# Tuning a minibinder against a 2Fe-2S protein

The target was a 2Fe-2S iron-sulfur cluster-binding protein from Streptomyces violascens, or possibly one domain of it.

Target sequence: MKVAAPQGGELGFEVECRRSGHTLQVGPEESIVEALEDAGIPIERSCREGVCGTCGTAVLDGTPDHGDTVFTADERDAGDAMMPCVSRCSSGRLVLDV

Starting minibinder, 79 residues: PPTVELRARVRHYRDGRLVADETVTITAPDRPLTERDLRLIRVRAMARLWEAGLLPFEPGARYDFDVEHDGRRYTFRAQ

Here is the predicted structure of the unmutated complex.
């Protein structure tokens, strides 16, 4: 199954990487995982399509805009974890445990 | 942060029948696990088993998940 790269709509958003100490601006043409990789911040992943769960990441603050097919609806509603390979941000800013 | 390895057991049901019963070793925080920790452990355990060909991806299927950590047992279900 192919999943299109995440689209941030018309706006990008900010990601604070609490563990690594970086703050990134993620544009509409890239995924969070691509931005992390470009900044040299390690993140485990396998499929890049939001179907496997390997990239699952703790959300410390902010509201994810979920694009995965792996979390349950209740888990997505909790908003304390996300798949940065396909998911974005609806609050303008995320704080991730990376 | 300190981590520990633990065993995660995943049972996969199709139409009420047990079709897979697999165990994988997962790295977890060496502290009491939160609900967030358990969600991440679950999806990572399922990913490892799926990549190994031991657990098929089936949208809507039921998975029962068991983990023991520091003498405490955690069980939960995903669908």
């Amino acid at each position: 199954m192919k999943v299109a790269a995440p689209q941030g709509g018309e706006l990008g958003f900010e990601v604070e990487c609490r563990r690594s100490g970086h703050t990134l601006q993620v544009g509409p043409e890239e995924s969070i995982v691509e931005a992390l990789e470009d900044a040299g911040i390690p993140i485990e992943r396998s499929c890049r399509e939001g179907v496997c769960g390997t990239c699952g990441t703790a959300v410390l603050d902010g509201t994810p805009d979920h694009g995965d097919t792996v979390f349950t609806a209740d888990e997505r509603d909790a908003g304390d974890a996300m798949m940065p390979c396909v998911s974005r941000c609806s609050s303008g800013r995320l704080v991730l445990d990376v | 942060p300190p981590t520990v390895e633990l065993r995660a057991r995943v049972r996969h049901y199709r139409d009420g029948r047990l079709v897979a019963d697999e165990t994988v070793t997962i790295t977890a925080p060496d502290r009491p696990l939160t609900e967030r920790d358990l969600r991440l452990i679950r999806v990572r355990a399922m990913a490892r088993l799926w990549e190994a060909g031991l657990l098929p991806f089936e949208p809507g299927a039921r998975y029962d998940f068991d983990v023991e950590h520091d003498g405490r047992r955690y069980t939960f279900r995903a669908q």

The site lay mostly in the target's loops. It included a stretch rich in glycine and cysteine from S46 to T57, a hydrophobic patch of V70, F71 and M83, and the acidic residues E75 and D80. The binder met this surface mainly with its first helix.

All structures and outcomes here were computed, not measured. Each variant was built from the best design so far, the current lead, and compared with it.

## 1. E51Q

The E51Q swap was predicted to be roughly affinity-neutral. Glutamate at this position on the binder's helix hydrogen-bonded to the target's S46, and glutamine did the same, so the bond apparently needed no negative charge. The starting design remained the current lead.

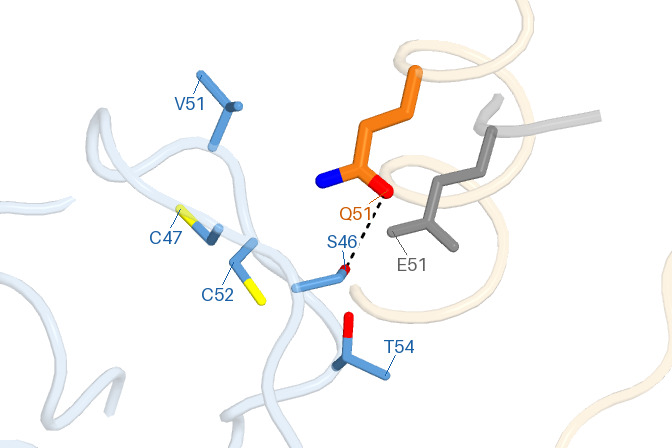
E51Q near target residues S46, C52 and T54, with the old side chain gray, the new one orange and the target's residues blue. In every panel, a dashed line is a polar contact in that particular model; the discussion ignores those that don't recur across predictions.

## 2. V43F, W50H and E51H

Calculations indicated that V43F, W50H and E51H together disfavored complex formation, and they were dropped. On the original helix, V43 rested against the target's G53, V70, F71 and M83, W50 against its C52, and E51 bonded to its S46. The variant could not be placed reliably. Phenylalanine may have crowded the hydrophobic patch, though either histidine could also have contributed.

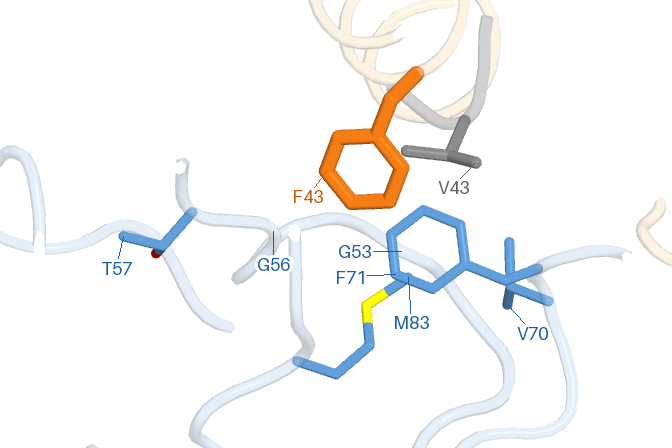
V43F beside the target's G53, V70, F71 and M83.

## 3. R42L, R44L and F57L

Modeling suggested that, with R42L, R44L and F57L, the binder lost much of its affinity. On the helix, R42 had formed a salt bridge with the target's E75, and R44 a hydrogen bond to the backbone of its G56. F57, in a binder loop, only grazed the target's V51 and T69. Leucine's side chain can make neither polar interaction, which may explain why no dependable binding mode emerged. None was kept.

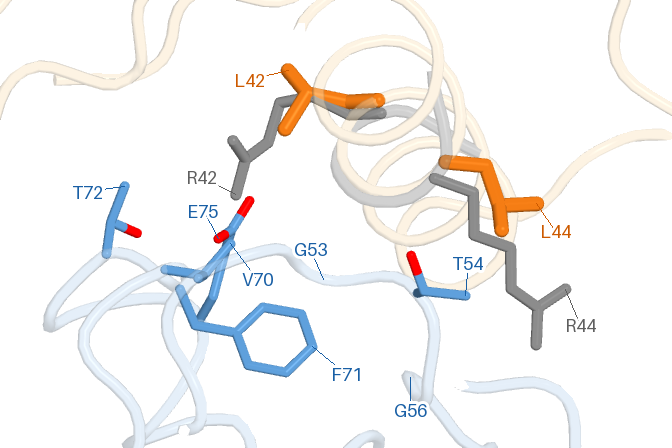
R42L and R44L laid onto the earlier design's pose, near the target's G56, V70 and E75.

## 4. P1G, V43A and W50Y

The combination of P1G, V43A and W50Y was predicted to enhance affinity, and it became the current lead. Glycine at the binder's N-terminus gave up proline's contact with the target's R19. A43 only brushed the patch that valine had pressed against, while Y50 lay against the target's V51 as well as C52.

The binder's A47 also gained a backbone-to-backbone hydrogen bond with the target's C52. Smaller side chains may have let the helix settle closer, but no single swap could be credited.

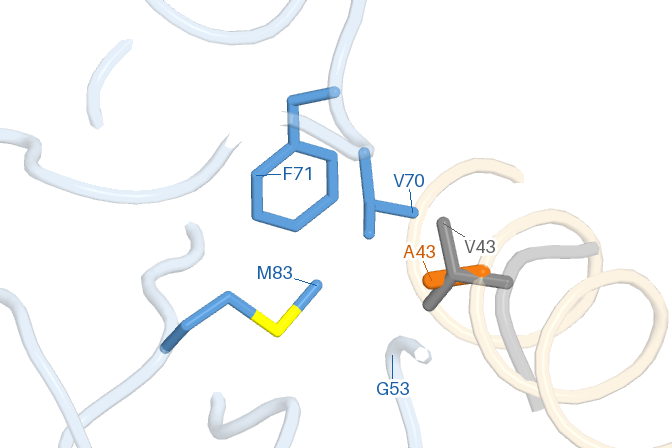
V43A facing the target's G53, V70, F71 and M83.

## 5. L40E, A43K and F76N

In the calculations, L40E, A43K and F76N strongly disfavored complex formation and were discarded. L40 had nestled among the target's G56, T57, A58 and A81, and A43 faced the hydrophobic patch. Burying charges there was probably costly, and the binder's position became uncertain. F76, on the binder's fourth strand, had no lasting target contact, although replacing it might have disturbed the fold.

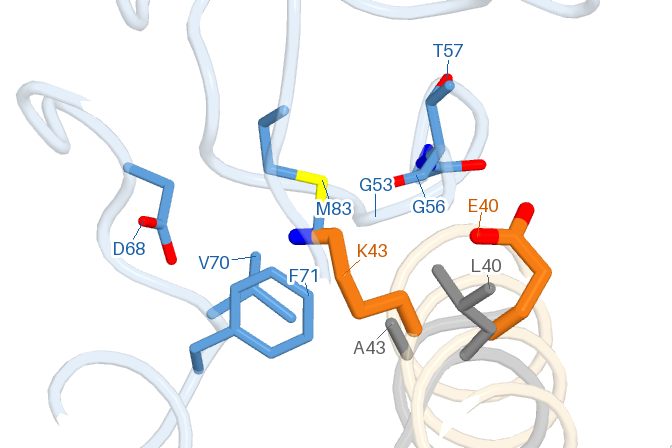
L40E and A43K overlaid on the earlier pose, with target residues G56, T57, V70, F71 and M83.

## 6. R39N and A47L

With R39N and A47L, the binder's modeled affinity fell sharply, so the current lead stood. R39 had lain along the target's E75 and A78 and formed a salt bridge with its D80, which short, neutral asparagine could not reproduce. A47 had sat against the target's G53 and T54, where leucine might not fit. Either swap could explain why no convincing complex was found.

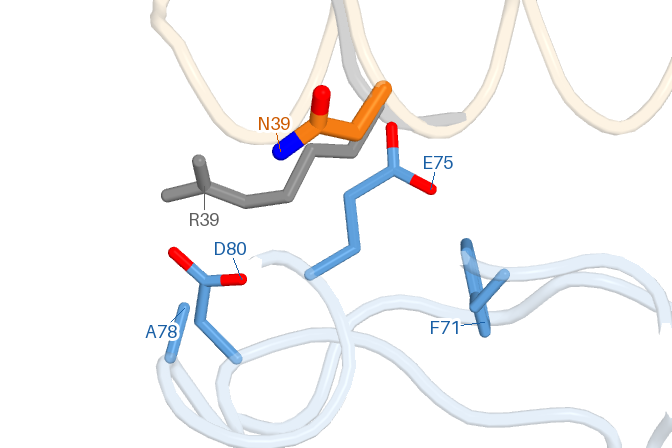
R39N placed on the earlier pose, near the target's F71, E75, A78 and D80.

## 7. M46H, E51Q and E68A

Together, M46H, E51Q and E68A were computed to be affinity-enhancing, and all were carried forward. M46 had only skimmed the target's C52. Histidine, whose ring offers both a flat face and polar nitrogens, hydrogen-bonded to that residue's backbone and rested against both it and the target's V70.

Q51 bonded to the target's T54, where glutamate had by then made only glancing contact. Position 68, on the binder's third strand, stayed out of the interface. The new hydrogen bonds were plausible causes, but this variant did not separate them.

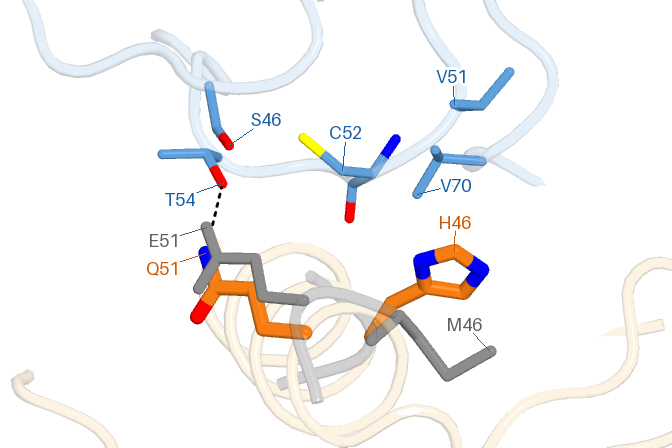
M46H and E51Q beside the target's S46, C52, T54 and V70.

## 8. A47L

Calculations indicated that A47L alone strongly disfavored complex formation. Alanine had fitted against the target's G53 and T54 while its backbone bonded to the target's C52, whereas the leucine variant had no trustworthy placement. Backbones this close probably left no room for a larger side chain. This swap could also have been enough to explain variant 6. Alanine stayed.

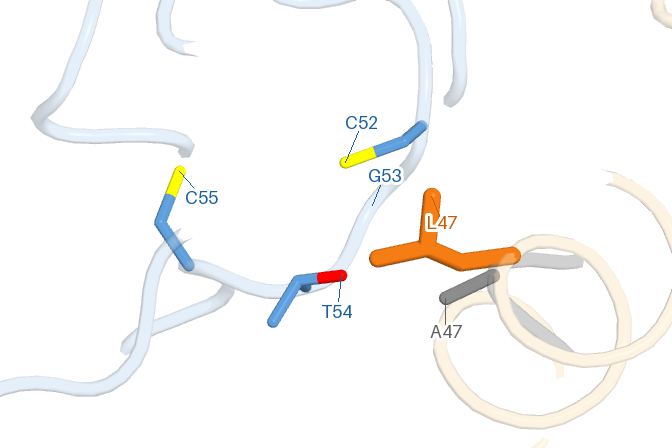
A47L laid onto the earlier pose, beside the target's C52, G53, T54 and C55.

## 9. V24S

Modeling suggested that the binder gained affinity with V24S, which joined the current lead. Neither valine nor serine at this spot on the binder's second strand made persistent contact with the target, so the contacts did not explain the gain.

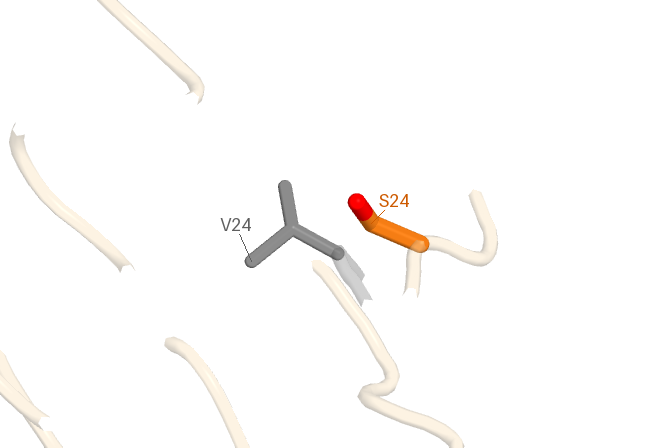
V24S, with no target residue close enough to be drawn.

## 10. H46N

H46N was predicted to reduce affinity greatly and was not kept. Asparagine lost histidine's hydrogen bond to the target's C52 backbone and made only faint contact with its C52 and V70. Elsewhere, the binder's R44 gained a bond to the target's G56 backbone and Y50 a contact with its V51, while R42 no longer leaned on its E75. Polarity alone seemed insufficient at position 46, where histidine's reach and shape probably mattered too.

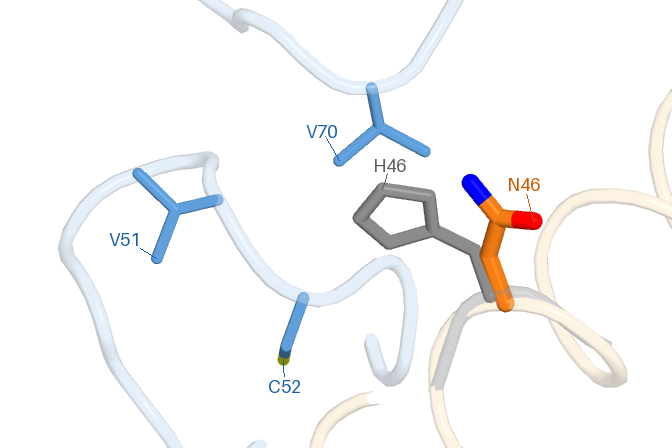
H46N near the target's V51, C52 and V70.

## 11. Y13F and A78V

According to the calculations, the binder swaps Y13F and A78V favored complex formation, and both were adopted. They made positions on the first and fourth strands more hydrophobic, but neither position engaged the target steadily before or after. An effect on the binder's own fold was possible, though the contacts offered no explanation.

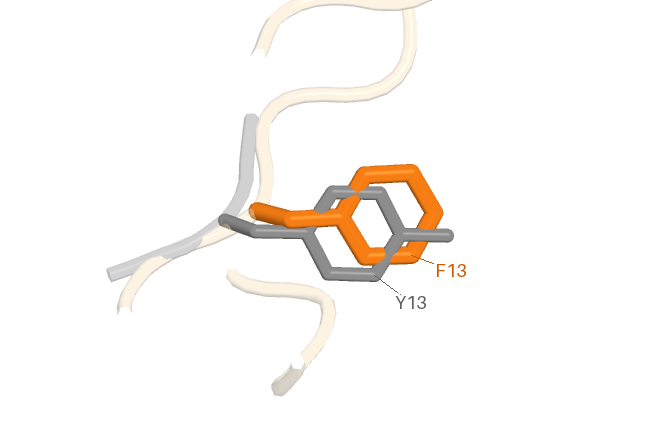
Y13F, with no target residue near enough to show.

## 12. R39E, L40G and H46Y

Upon R39E, L40G and H46Y, the binder lost much of its predicted affinity, and the current lead was unchanged. The model could not settle on a complex. Glutamate put a negative charge where arginine had paired with the target's D80, glycine removed the side chain covering its G56 to A58, and tyrosine replaced the histidine bonded to its C52. Any of these could have hurt.

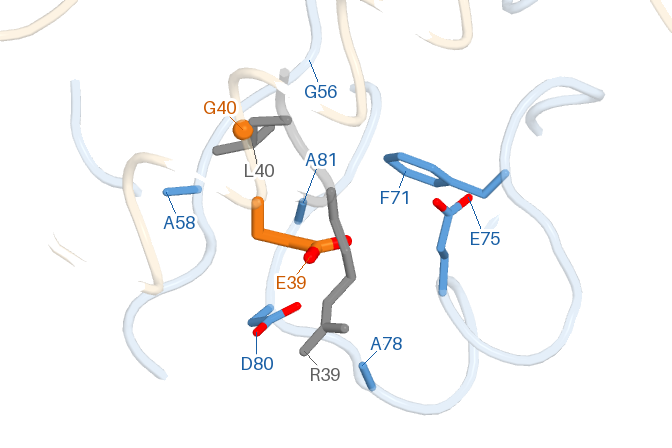
R39E and L40G near the target's G56, A58, E75, D80 and A81.

## 13. R39E, A43P and L55Y

The prediction for R39E, A43P and L55Y was a large reduction in affinity, and they were set aside. The binder's placement was again unclear. E39 was likely repelled by the target's E75 and D80, and proline, lacking a backbone NH, may have distorted the helix. L55, in a binder loop, had only brushed the target's V51, and its share in the loss was unknown.

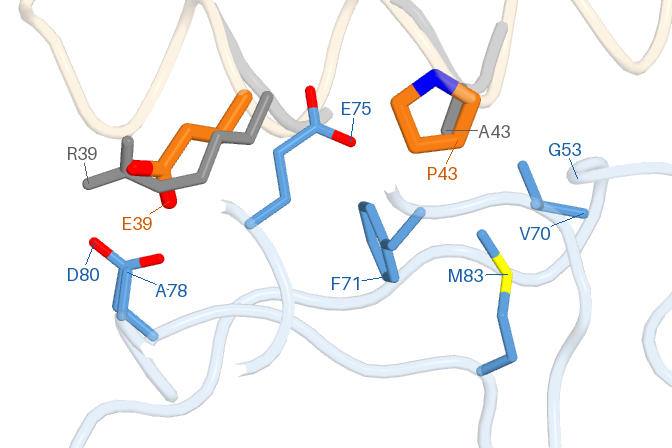
R39E and A43P overlaid on the earlier pose, with the target's V70, F71, E75 and D80.

## 14. R42M and A43M

Calculations indicated that R42M and A43M heavily disfavored complex formation, so neither was retained. R42 had formed both a salt bridge with the target's E75 and a hydrogen bond to its V70 backbone. Methionine could supply neither, and at position 43 it may have been too long for the space over the hydrophobic patch. No reliable complex was available to tell these effects apart.

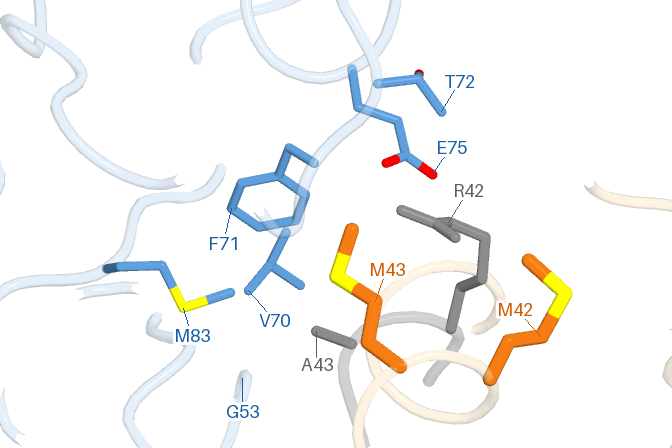
R42M and A43M placed on the earlier pose, near the target's V70, F71, E75 and M83.

## 15. H46M

Modeling suggested that H46M, a return to the starting residue, cost the binder a great deal of affinity. Methionine still lay against the target's V70 but lost the hydrogen bond and close contact with its C52, and the binder's A47 lost contact with the target's G53. This isolated histidine's value in the current lead and suggested that it had contributed in variant 7. H46 stayed.

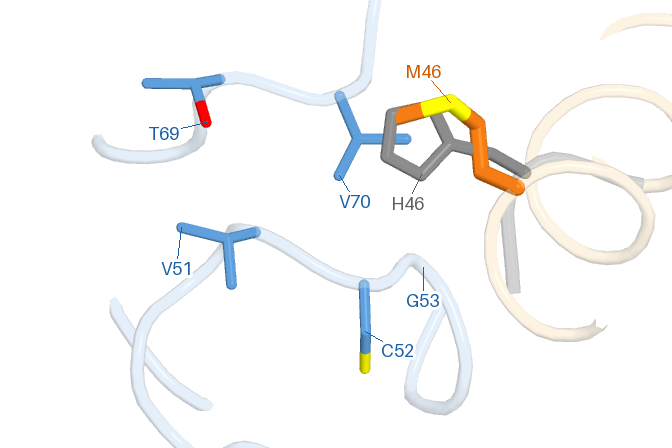
H46M beside the target's C52, G53 and V70.

## 16. R36I, H46F and Y50H

R36I, H46F and Y50H were predicted to be strongly affinity-reducing and were rejected. R36 had stretched along the target's A58 and D80 and bonded to its V59 backbone, while Y50 covered its C47 and C52. The variant's binding mode was unresolved. Isoleucine and phenylalanine cannot form side-chain hydrogen bonds, a plausible cause, though the smaller ring at position 50 may also have mattered.

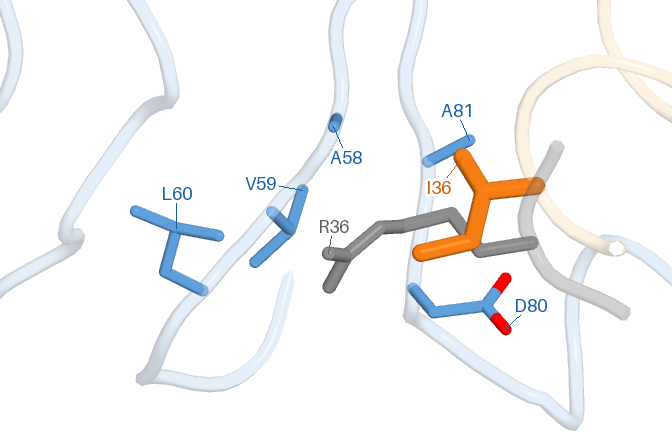
R36I near the target's A58, V59 and D80.

## What this target wants from a binder

The best design was variant 11, which carried P1G, Y13F, V24S, V43A, M46H, W50Y, E51Q, E68A and A78V. It was predicted to bind far better than the starting design, with a confidently modeled interface.

Final sequence: GPTVELRARVRHFRDGRLVADETSTITAPDRPLTERDLRLIRARAHARLYQAGLLPFEPGARYDFDVAHDGRRYTFRVQ

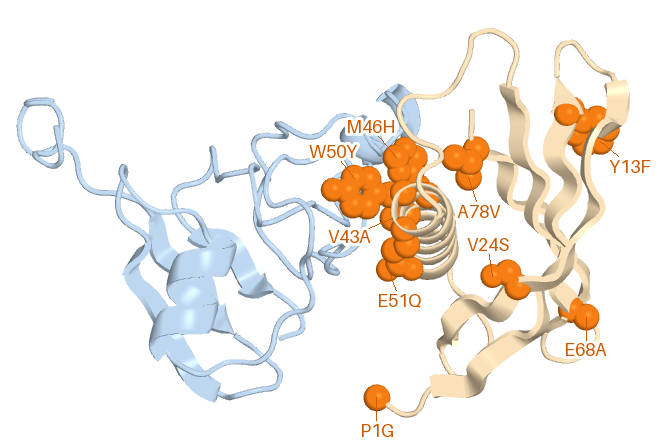
The final complex, with the target pale blue, the binder pale orange and side chains that differ from the start as orange spheres.

The predictions favored an interface carried by one helix. Along its first part, arginines at 36, 39 and 42 met the target's acidic E75 and D80 and nearby backbone, while leucine at 40 supplied hydrophobic contact. Farther along, histidine at 46, alanine at 47 and tyrosine at 50 gathered around the target's C52. Position 43 appeared to suit a small nonpolar residue, and 51 accepted glutamate or glutamine.

The clearest things to avoid, shown by single swaps, were leucine at 47 and asparagine or methionine at 46. With less certainty, since the swaps came in groups, the predictions also disfavored removing the helix's arginines, putting a charge or glycine at 40, bulk or proline at 43, a larger ring at 46, or histidine at 50.